# Nanobody design against a Nocardioides LysR family transcriptional regulator

Target sequence: MTPPLTGARLSVSLAEIAAFIALVEHGGFTVAARELHLSQPGFSGRISRLERALGVRLVDRGVRRLTLTAEGRAFLPRARQIIESYAAGASVANG

Starting nanobody: QVQLVESGGGLVQAGGSLRLSCAASGATFRIKNITWFRQAPGKEREFVAAVVWSSGSTTYLPSVKGRFTISRDNAKNTVYLQMSSLKPEDTAVYYCGGEFTDPYDPYTFYDYWGQGTQVTVSS

Predicted starting complex, target first:
Amino acid sequence: MTPPLTGARLSVSLAEIAAFIALVEHGGFTVAARELHLSQPGFSGRISRLERALGVRLVDRGVRRLTLTAEGRAFLPRARQIIESYAAGASVANG
Amino acid sequence: QVQLVESGGGLVQAGGSLRLSCAASGATFRIKNITWFRQAPGKEREFVAAVVWSSGSTTYLPSVKGRFTISRDNAKNTVYLQMSSLKPEDTAVYYCGGEFTDPYDPYTFYDYWGQGTQVTVSS
């Protein structure tokens, strides 16, 4: 049984979830932002908004390094499932 | 530790070509991406091109798109920047940088940078 979704968590966009996945897949803010055709501040804003909506930090930044928090590592497979389900649904709708 | 070493810079006339190399070496690592930046005297560092290692996907600064090509050699952990139709405005120190992971901690990304190679384009 999953807890019910509430207001702030329902405000999360697919774009914000996709930004988190891209950050992990491409290995950092600079390349991920470019892959999504965003400025680096715009990309960083998507990550921050996702974190605020979920009420957790997903990434920690240090000097010359970036790591996923425990929450980020736990969320990542769920983030992928959300995008995959949307893509599957969108593919049917266009078919 | 990862070391990045750039090579291939030099003096070339406008319209000419150069090929830069960025070789990654060191202890056990996995490359996530390699990125070229450039910096002219008195100017801010500027993104030029990047390659994502897993997919081979590439991204370019608009002003160099069509003139520069980034490529990789996975076996040598080396990235190349083929620069063609060079202009005086391309004169800069070119740096390669990259994000790397430890195979035993794939969720932590480390940044490493080279020392740069000078490219001078004369008219």

The site spanned the target's helical residues around Val24, Val31 and Glu35, a strand from Arg65 to Leu68, and nearby Arg73. The binder's CDR3 lay along the strand, while CDR1 and CDR2 faced the helical patch. Numbering is sequential along each chain, not an antibody scheme.

All structures and binding outcomes here were computed, with none measured by experiment. Each mutant was built from and compared with the working design, the best one up to that point.

## CDR3 along the target strand

The first mutant changed CDR3 tyrosine 107 to leucine and tyrosine 110 to phenylalanine. Tyr107 had rested against the target's Leu68 and Arg73, and Tyr110 against its Arg65. The variant was predicted to lose much affinity. No reliable pose emerged, leaving the cause uncertain.

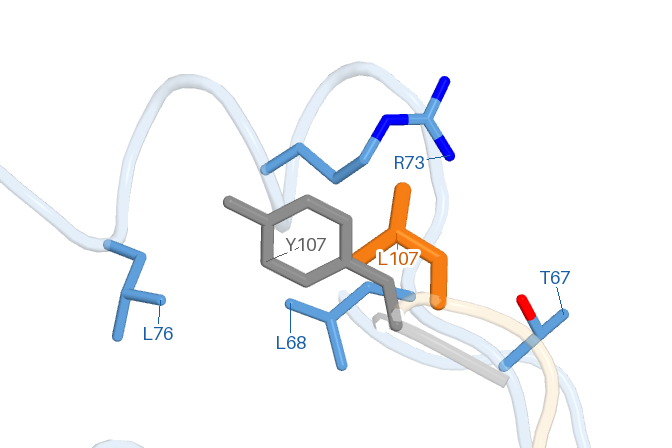
Tyrosine 107 to leucine, overlaid on the earlier pose near Leu68 and Arg73, with the old side chain gray, the new orange and target residues blue. Dashes in these pictures mark polar contacts in a single prediction; the text follows the consensus of the predictions, so the two can differ.

Next came tyrosine 107 to asparagine, threonine 108 to serine and phenylalanine 109 to tyrosine. In CDR3, Thr108 had hydrogen-bonded to the target's Thr67, and Phe109 had touched its Val24, Gly27 and Leu66. One would expect far weaker binding from this mutant. Its placement was uncertain; added polarity may have suited these largely nonpolar contacts poorly.

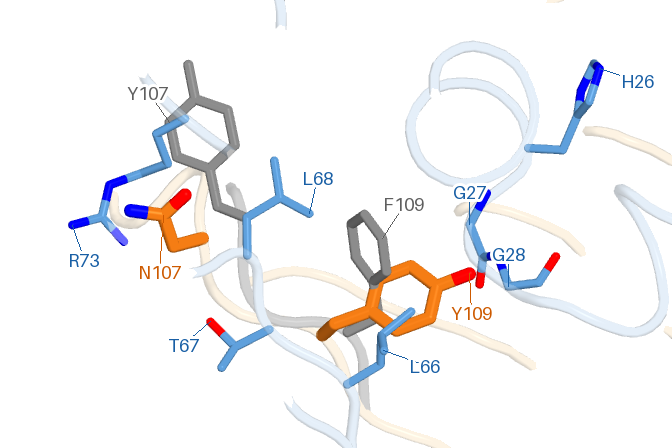
Phenylalanine 109 to tyrosine and tyrosine 107 to asparagine, overlaid near target Leu66 and Leu68.

Another mutant combined serine 57 to lysine, tyrosine 107 to serine and phenylalanine 109 to threonine. CDR2's Ser57 had hydrogen-bonded to the target's Glu35. Our model suggested that the edits greatly hindered recognition. It found no dependable pose, perhaps because two large rings were gone.

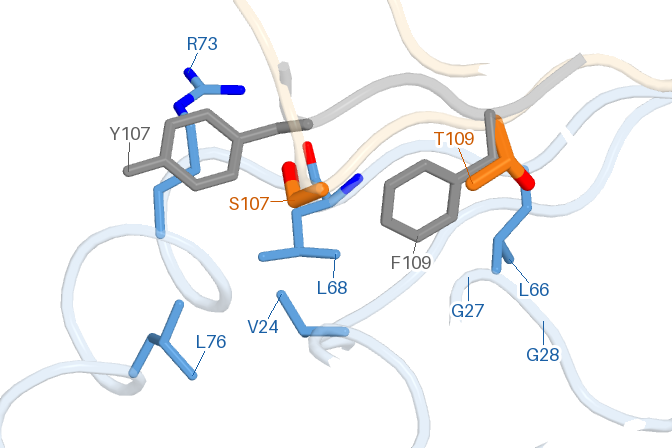
Phenylalanine 109 to threonine and tyrosine 107 to serine, overlaid near target Val24, Leu66 and Leu68.

The same contacts were involved in serine 57 to glycine, tyrosine 107 to arginine and phenylalanine 109 to tyrosine. This change hurt predicted binding badly. The pose was unresolved, though a positive charge beside the target's Arg73 was a plausible liability.

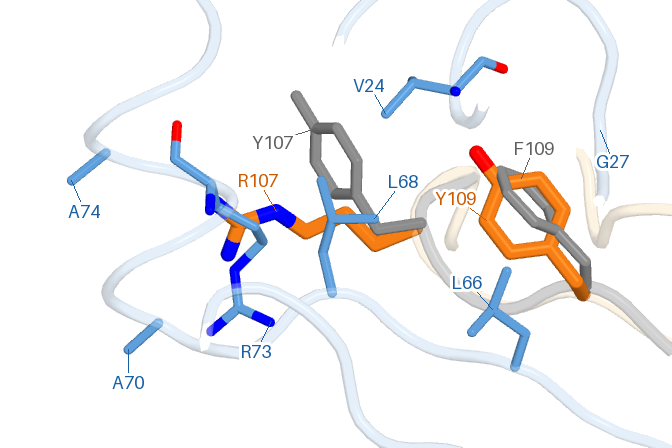
Phenylalanine 109 to tyrosine and tyrosine 107 to arginine, overlaid near target Leu66 and Arg73.

A CDR3 mutant carried glutamate 99 to alanine, tyrosine 107 to phenylalanine and aspartate 111 to tyrosine. Glu99 had hydrogen-bonded to the target's Gly28 backbone, and Asp111 had paired backbones with its Arg64. By prediction, this variant should bind far less tightly. No trustworthy pose was available to explain why.

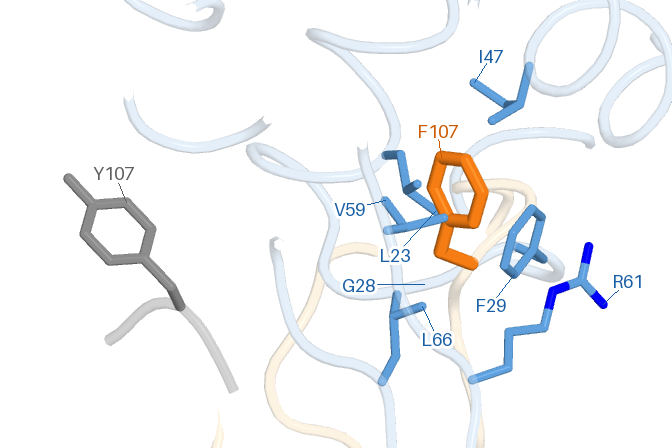
Tyrosine 107 to phenylalanine, overlaid on the earlier pose with target Leu23, Phe29 and Leu66.

Aspartate 111 to tyrosine appeared again, with phenylalanine 109 to tryptophan and isoleucine 31 to methionine. Phe109 had lain against the target's Val24, Gly27 and Leu66, while CDR1's Ile31 had no steady contact. The mutant gained predicted affinity and became the working design. Trp109 additionally reached the target's Leu68, Tyr111 leaned on its Leu66, and both retained their backbone hydrogen bonds. Met31 made no steady contact, so the larger rings probably helped by covering more hydrophobic surface.

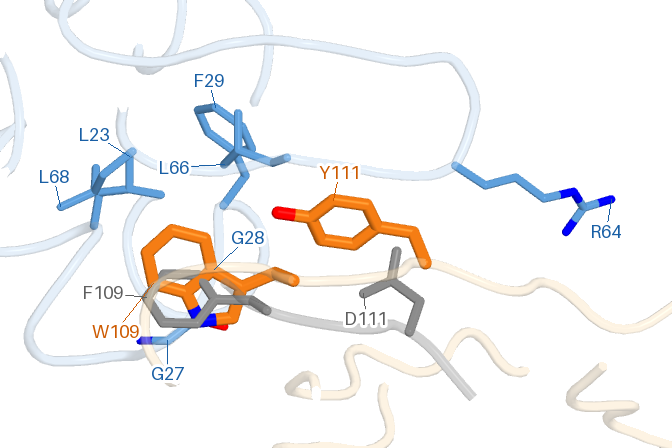
Phenylalanine 109 to tryptophan and aspartate 111 to tyrosine beside target Arg64, Leu66 and Leu68.

Threonine 108 to serine, tyrosine 110 to phenylalanine and tyrosine 112 to phenylalanine followed in CDR3. The old residues had respectively touched the target's Arg65 and Thr67, rested on its Arg65, and grazed its Arg64. One would expect much weaker binding than with the working design. Although only a methyl and two hydroxyls were removed, no convincing pose remained.

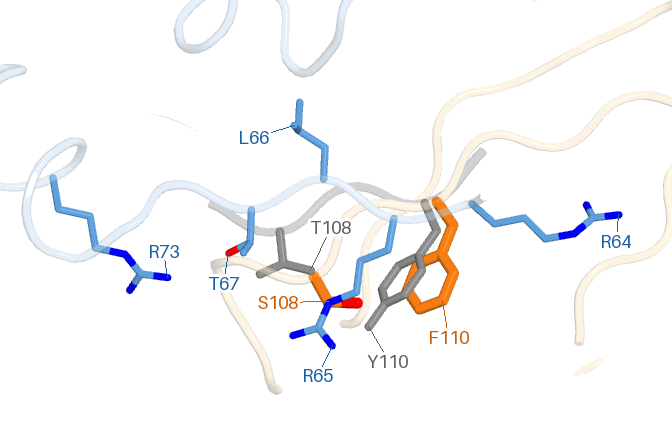
Threonine 108 to serine and tyrosine 110 to phenylalanine, overlaid near target Arg65 and Thr67.

The next edits were aspartate 105 to tyrosine, tyrosine 107 to asparagine and tyrosine 110 to phenylalanine. CDR3's Asp105 had formed a salt bridge with the target's Arg73, and Tyr107 had by then also reached its Val24 and Leu76. Our model suggested severely hindered recognition. The pose was indeterminate, possibly because both charge pairing and ring packing at Arg73 were removed.

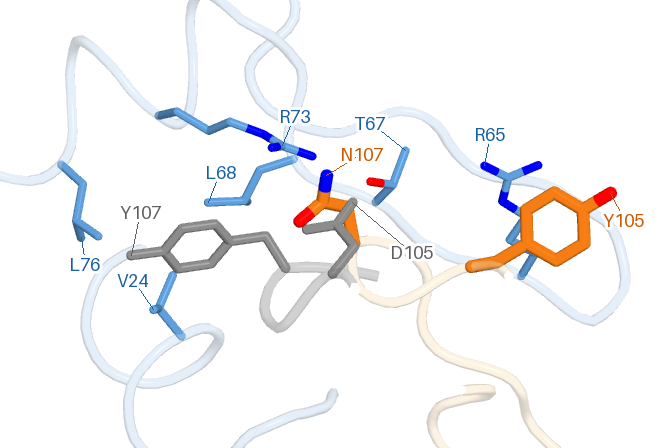
Tyrosine 107 to asparagine and aspartate 105 to tyrosine, overlaid near target Leu68 and Arg73.

## The helical patch and the strand

One mutant joined threonine 59 to histidine, glutamate 99 to serine and tyrosine 110 to histidine. CDR2's Thr59 had touched the target's Arg34, Glu99 its Gly28, and Tyr110 its Arg65. The change helped predicted binding, and all three edits were carried forward. His59 spanned the target's Arg34 and Glu35, hydrogen-bonding to the latter. Ser99 bonded to the target's Gly27 backbone, and His110 stayed against its Arg65. These compact polar groups may have fitted better, though none was tested alone.

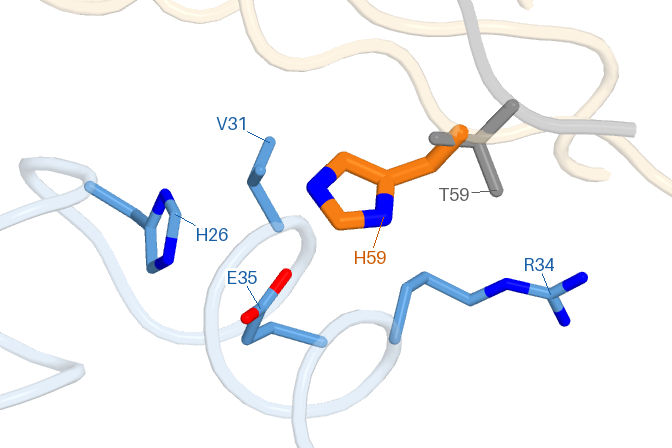
Threonine 59 to histidine beside target Arg34 and Glu35.

Alanine 50 to serine and serine 55 to glutamate, both in CDR2, accompanied tyrosine 107 to glutamine. Ala50 had brushed the target's Val31, Ser55 had no stable partner, and Tyr107 had covered the target's Leu68, Arg73 and Leu76. This variant should bind far less tightly, according to the model. It could not be placed reliably; glutamine may have been a poor substitute against the leucines.

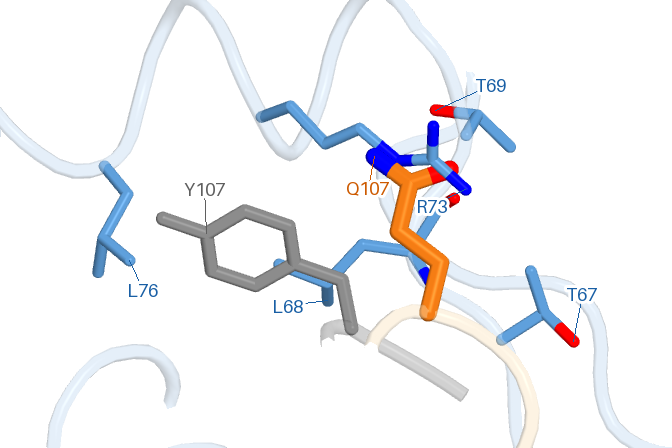
Tyrosine 107 to glutamine, overlaid near target Leu68, Arg73 and Leu76.

Threonine 108 to lysine was paired with tyrosine 111 to glutamate. Thr108 had bonded to the target's Thr67, and Tyr111 had touched its Gly28 and Arg64 through Leu66. Predicted affinity fell sharply. No firm pose emerged, but lysine near the target's Arg65 and the loss of a ring were both possible causes.

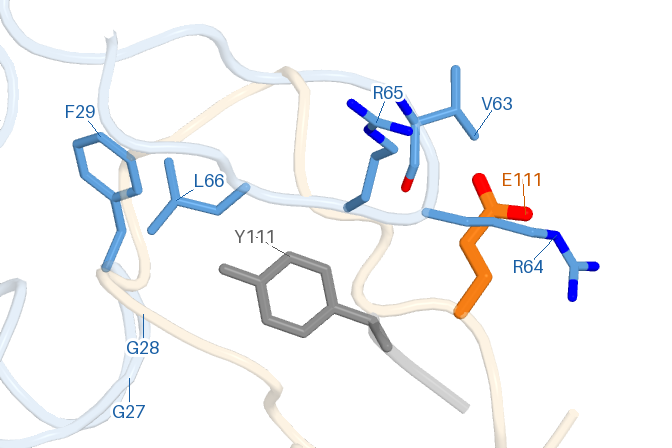
Tyrosine 111 to glutamate, overlaid near target Arg64, Arg65 and Leu66.

## The loop margins and both contact patches

Phenylalanine 29 to aspartate in CDR1 came with tyrosine 104 to asparagine in CDR3. Neither old residue had steadily touched the target. One would expect this mutant to bind far more tightly, and it became the working design. The new residues made no steady contact either. Binder Tyr107 regained the target's Val24, while binder Lys32 left its Gly27. These shifts did not explain so large a gain, which may have reflected loop conformation.

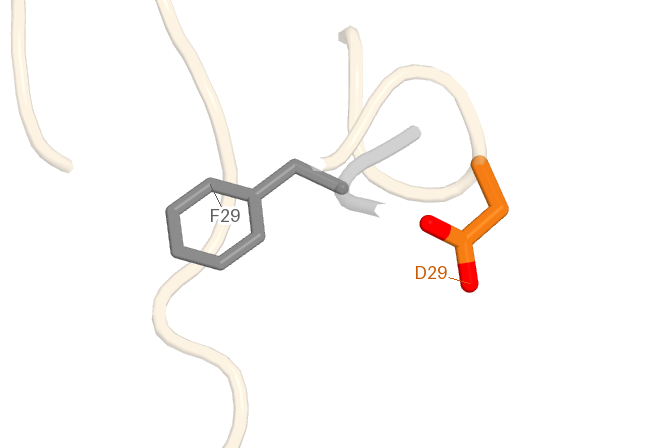
Phenylalanine 29 to aspartate, with the old binder overlaid on the new pose and no target residue close enough to draw.

Then came alanine 50 to arginine, histidine 59 to arginine and aspartate 105 to glutamate. The originals had respectively grazed the target's Val31, touched its Arg34 and Glu35, and paired with its Arg73. Our model suggested that recognition suffered greatly. Both arginines formed salt bridges with the target's Glu35, and Glu105 switched to its Arg65. However, the binder's framework Phe47 lost the target's Thr30 and Trp109 lost its Leu68, suggesting that the new charge pairs came at the expense of fit.

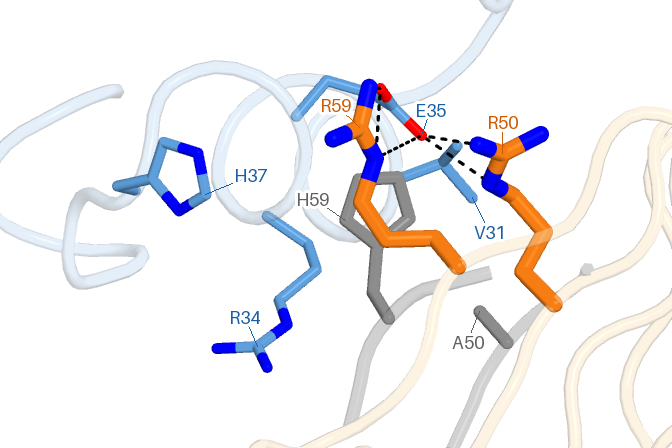
Histidine 59 to arginine and alanine 50 to arginine beside target Val31, Arg34 and Glu35.

Another pair was threonine 108 to phenylalanine and tyrosine 111 to aspartate. Thr108 had hydrogen-bonded to the target's Thr67, and Tyr111 to its Arg64 backbone. The change hurt computed binding considerably. Phe108 still touched the target's Arg65 and Thr67 but lost the hydrogen bond, Asp111 only skimmed its Arg64, and His110 left its Arg65. The loop's hold on the strand had apparently loosened.

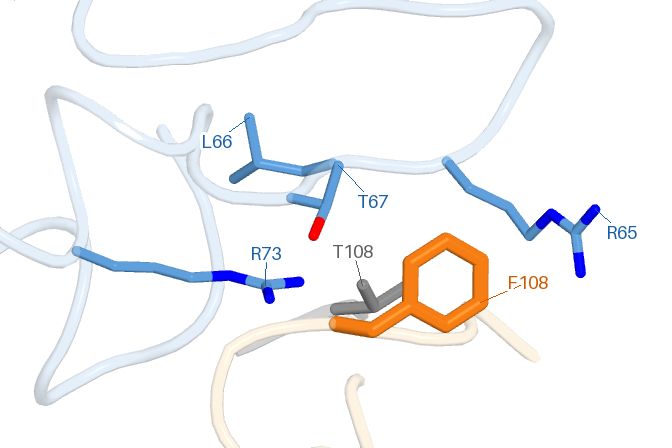
Threonine 108 to phenylalanine beside target Arg65 and Thr67.

Serine 99 to threonine was combined with tyrosine 107 to arginine. Ser99 had bonded to the target's Gly27, and Tyr107 had covered its Val24, Leu68, Arg73 and Leu76. The variant should bind far less tightly by prediction. Its pose was unsettled, again consistent with a poor match between arginine and this patch.

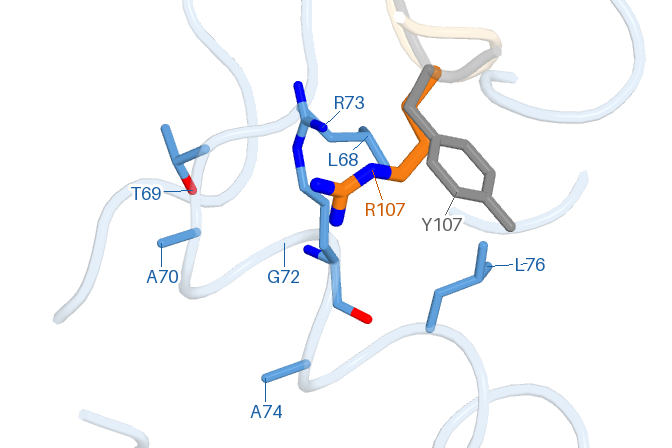
Tyrosine 107 to arginine, overlaid near target Leu68, Arg73 and Leu76.

Histidine 59 to threonine and tryptophan 109 to phenylalanine restored two starting residues. His59 had touched the target's Arg34 and Glu35, and Trp109 its Val24, Gly27, Leu66 and Leu68. The mutant lost predicted affinity. Thr59 no longer reached Glu35, and Phe109 stopped packing against both leucines. Binder Lys32 and Tyr107 also lost the target's His26 and Val24, respectively. The smaller side chains probably covered too little surface.

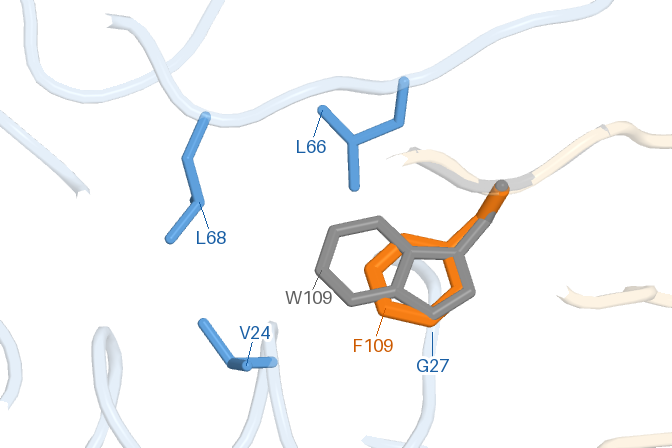
Tryptophan 109 to phenylalanine beside target Val24, Leu66 and Leu68.

Alanine 50 to leucine came with serine 99 to alanine and tyrosine 107 to tryptophan. Ala50 had skimmed the target's Val31, Ser99 had bonded to its Gly27, and Tyr107 had covered the patch around its Leu68. One would expect far weaker binding. Leu50 reached the target's Val31 and Arg34, and Trp107 preserved tyrosine's contacts. Ala99 lost the hydrogen bond and binder Lys32 left the target's His26, which may have contributed without clearly explaining the size of the drop.

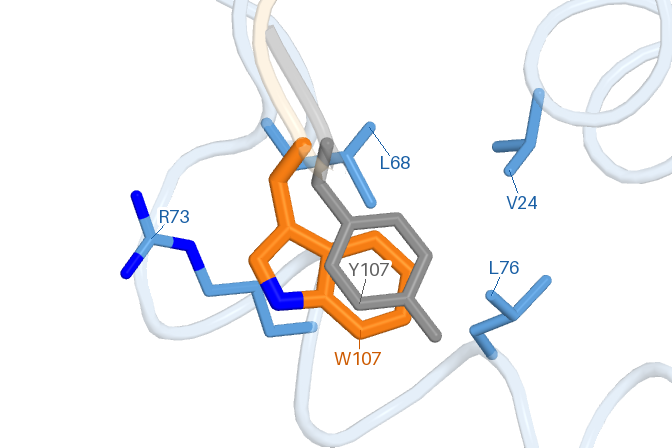
Tyrosine 107 to tryptophan beside target Val24, Leu68, Arg73 and Leu76.

## The resulting interface

The best design carried Asp29, Met31, His59, Ser99, Asn104, Trp109, His110 and Tyr111. It had a confidently modelled interface and was predicted to bind far better than the start.

Final sequence: QVQLVESGGGLVQAGGSLRLSCAASGATDRMKNITWFRQAPGKEREFVAAVVWSSGSTHYLPSVKGRFTISRDNAKNTVYLQMSSLKPEDTAVYYCGGSFTDPNDPYTWHYYWGQGTQVTVSS

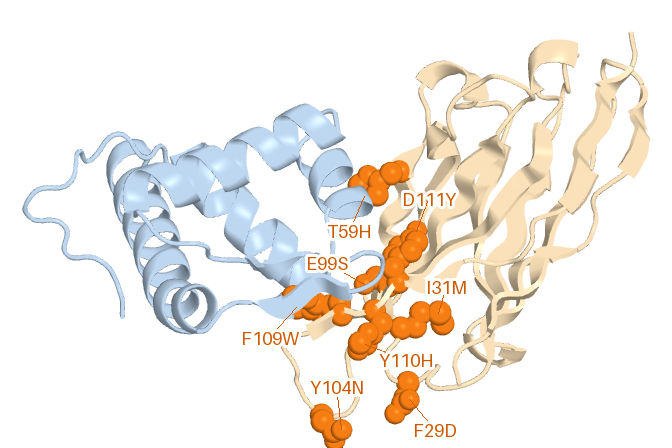
The final complex, with the target pale blue, the binder pale orange and side chains that differ from the start as orange spheres.

The predictions favored a CDR3 that paired its backbone with the target's Arg64, Leu66 and Leu68 through binder positions 111, 109 and 107. Aromatic side chains suited these positions: tyrosine at 111, tryptophan at 109 to cover the target's Val24 and both leucines, and tyrosine at 107. Every mutant replacing Tyr107 or Thr108 fared far worse, though always with other edits present.

Around that core, the predictions favored modest polar binder residues: Thr108 for the target's Thr67, Asp105 for its Arg73, Ser99 for its Gly27 backbone, His110 against its Arg65, and His59 across its Arg34 and Glu35. They also favored the binder's Asp29 and Asn104 together, outside direct contact. They disfavored combinations that stripped the CDR3 rings, enlarged Ala50 or added long positive side chains beside this arginine-rich site, even when new salt bridges formed.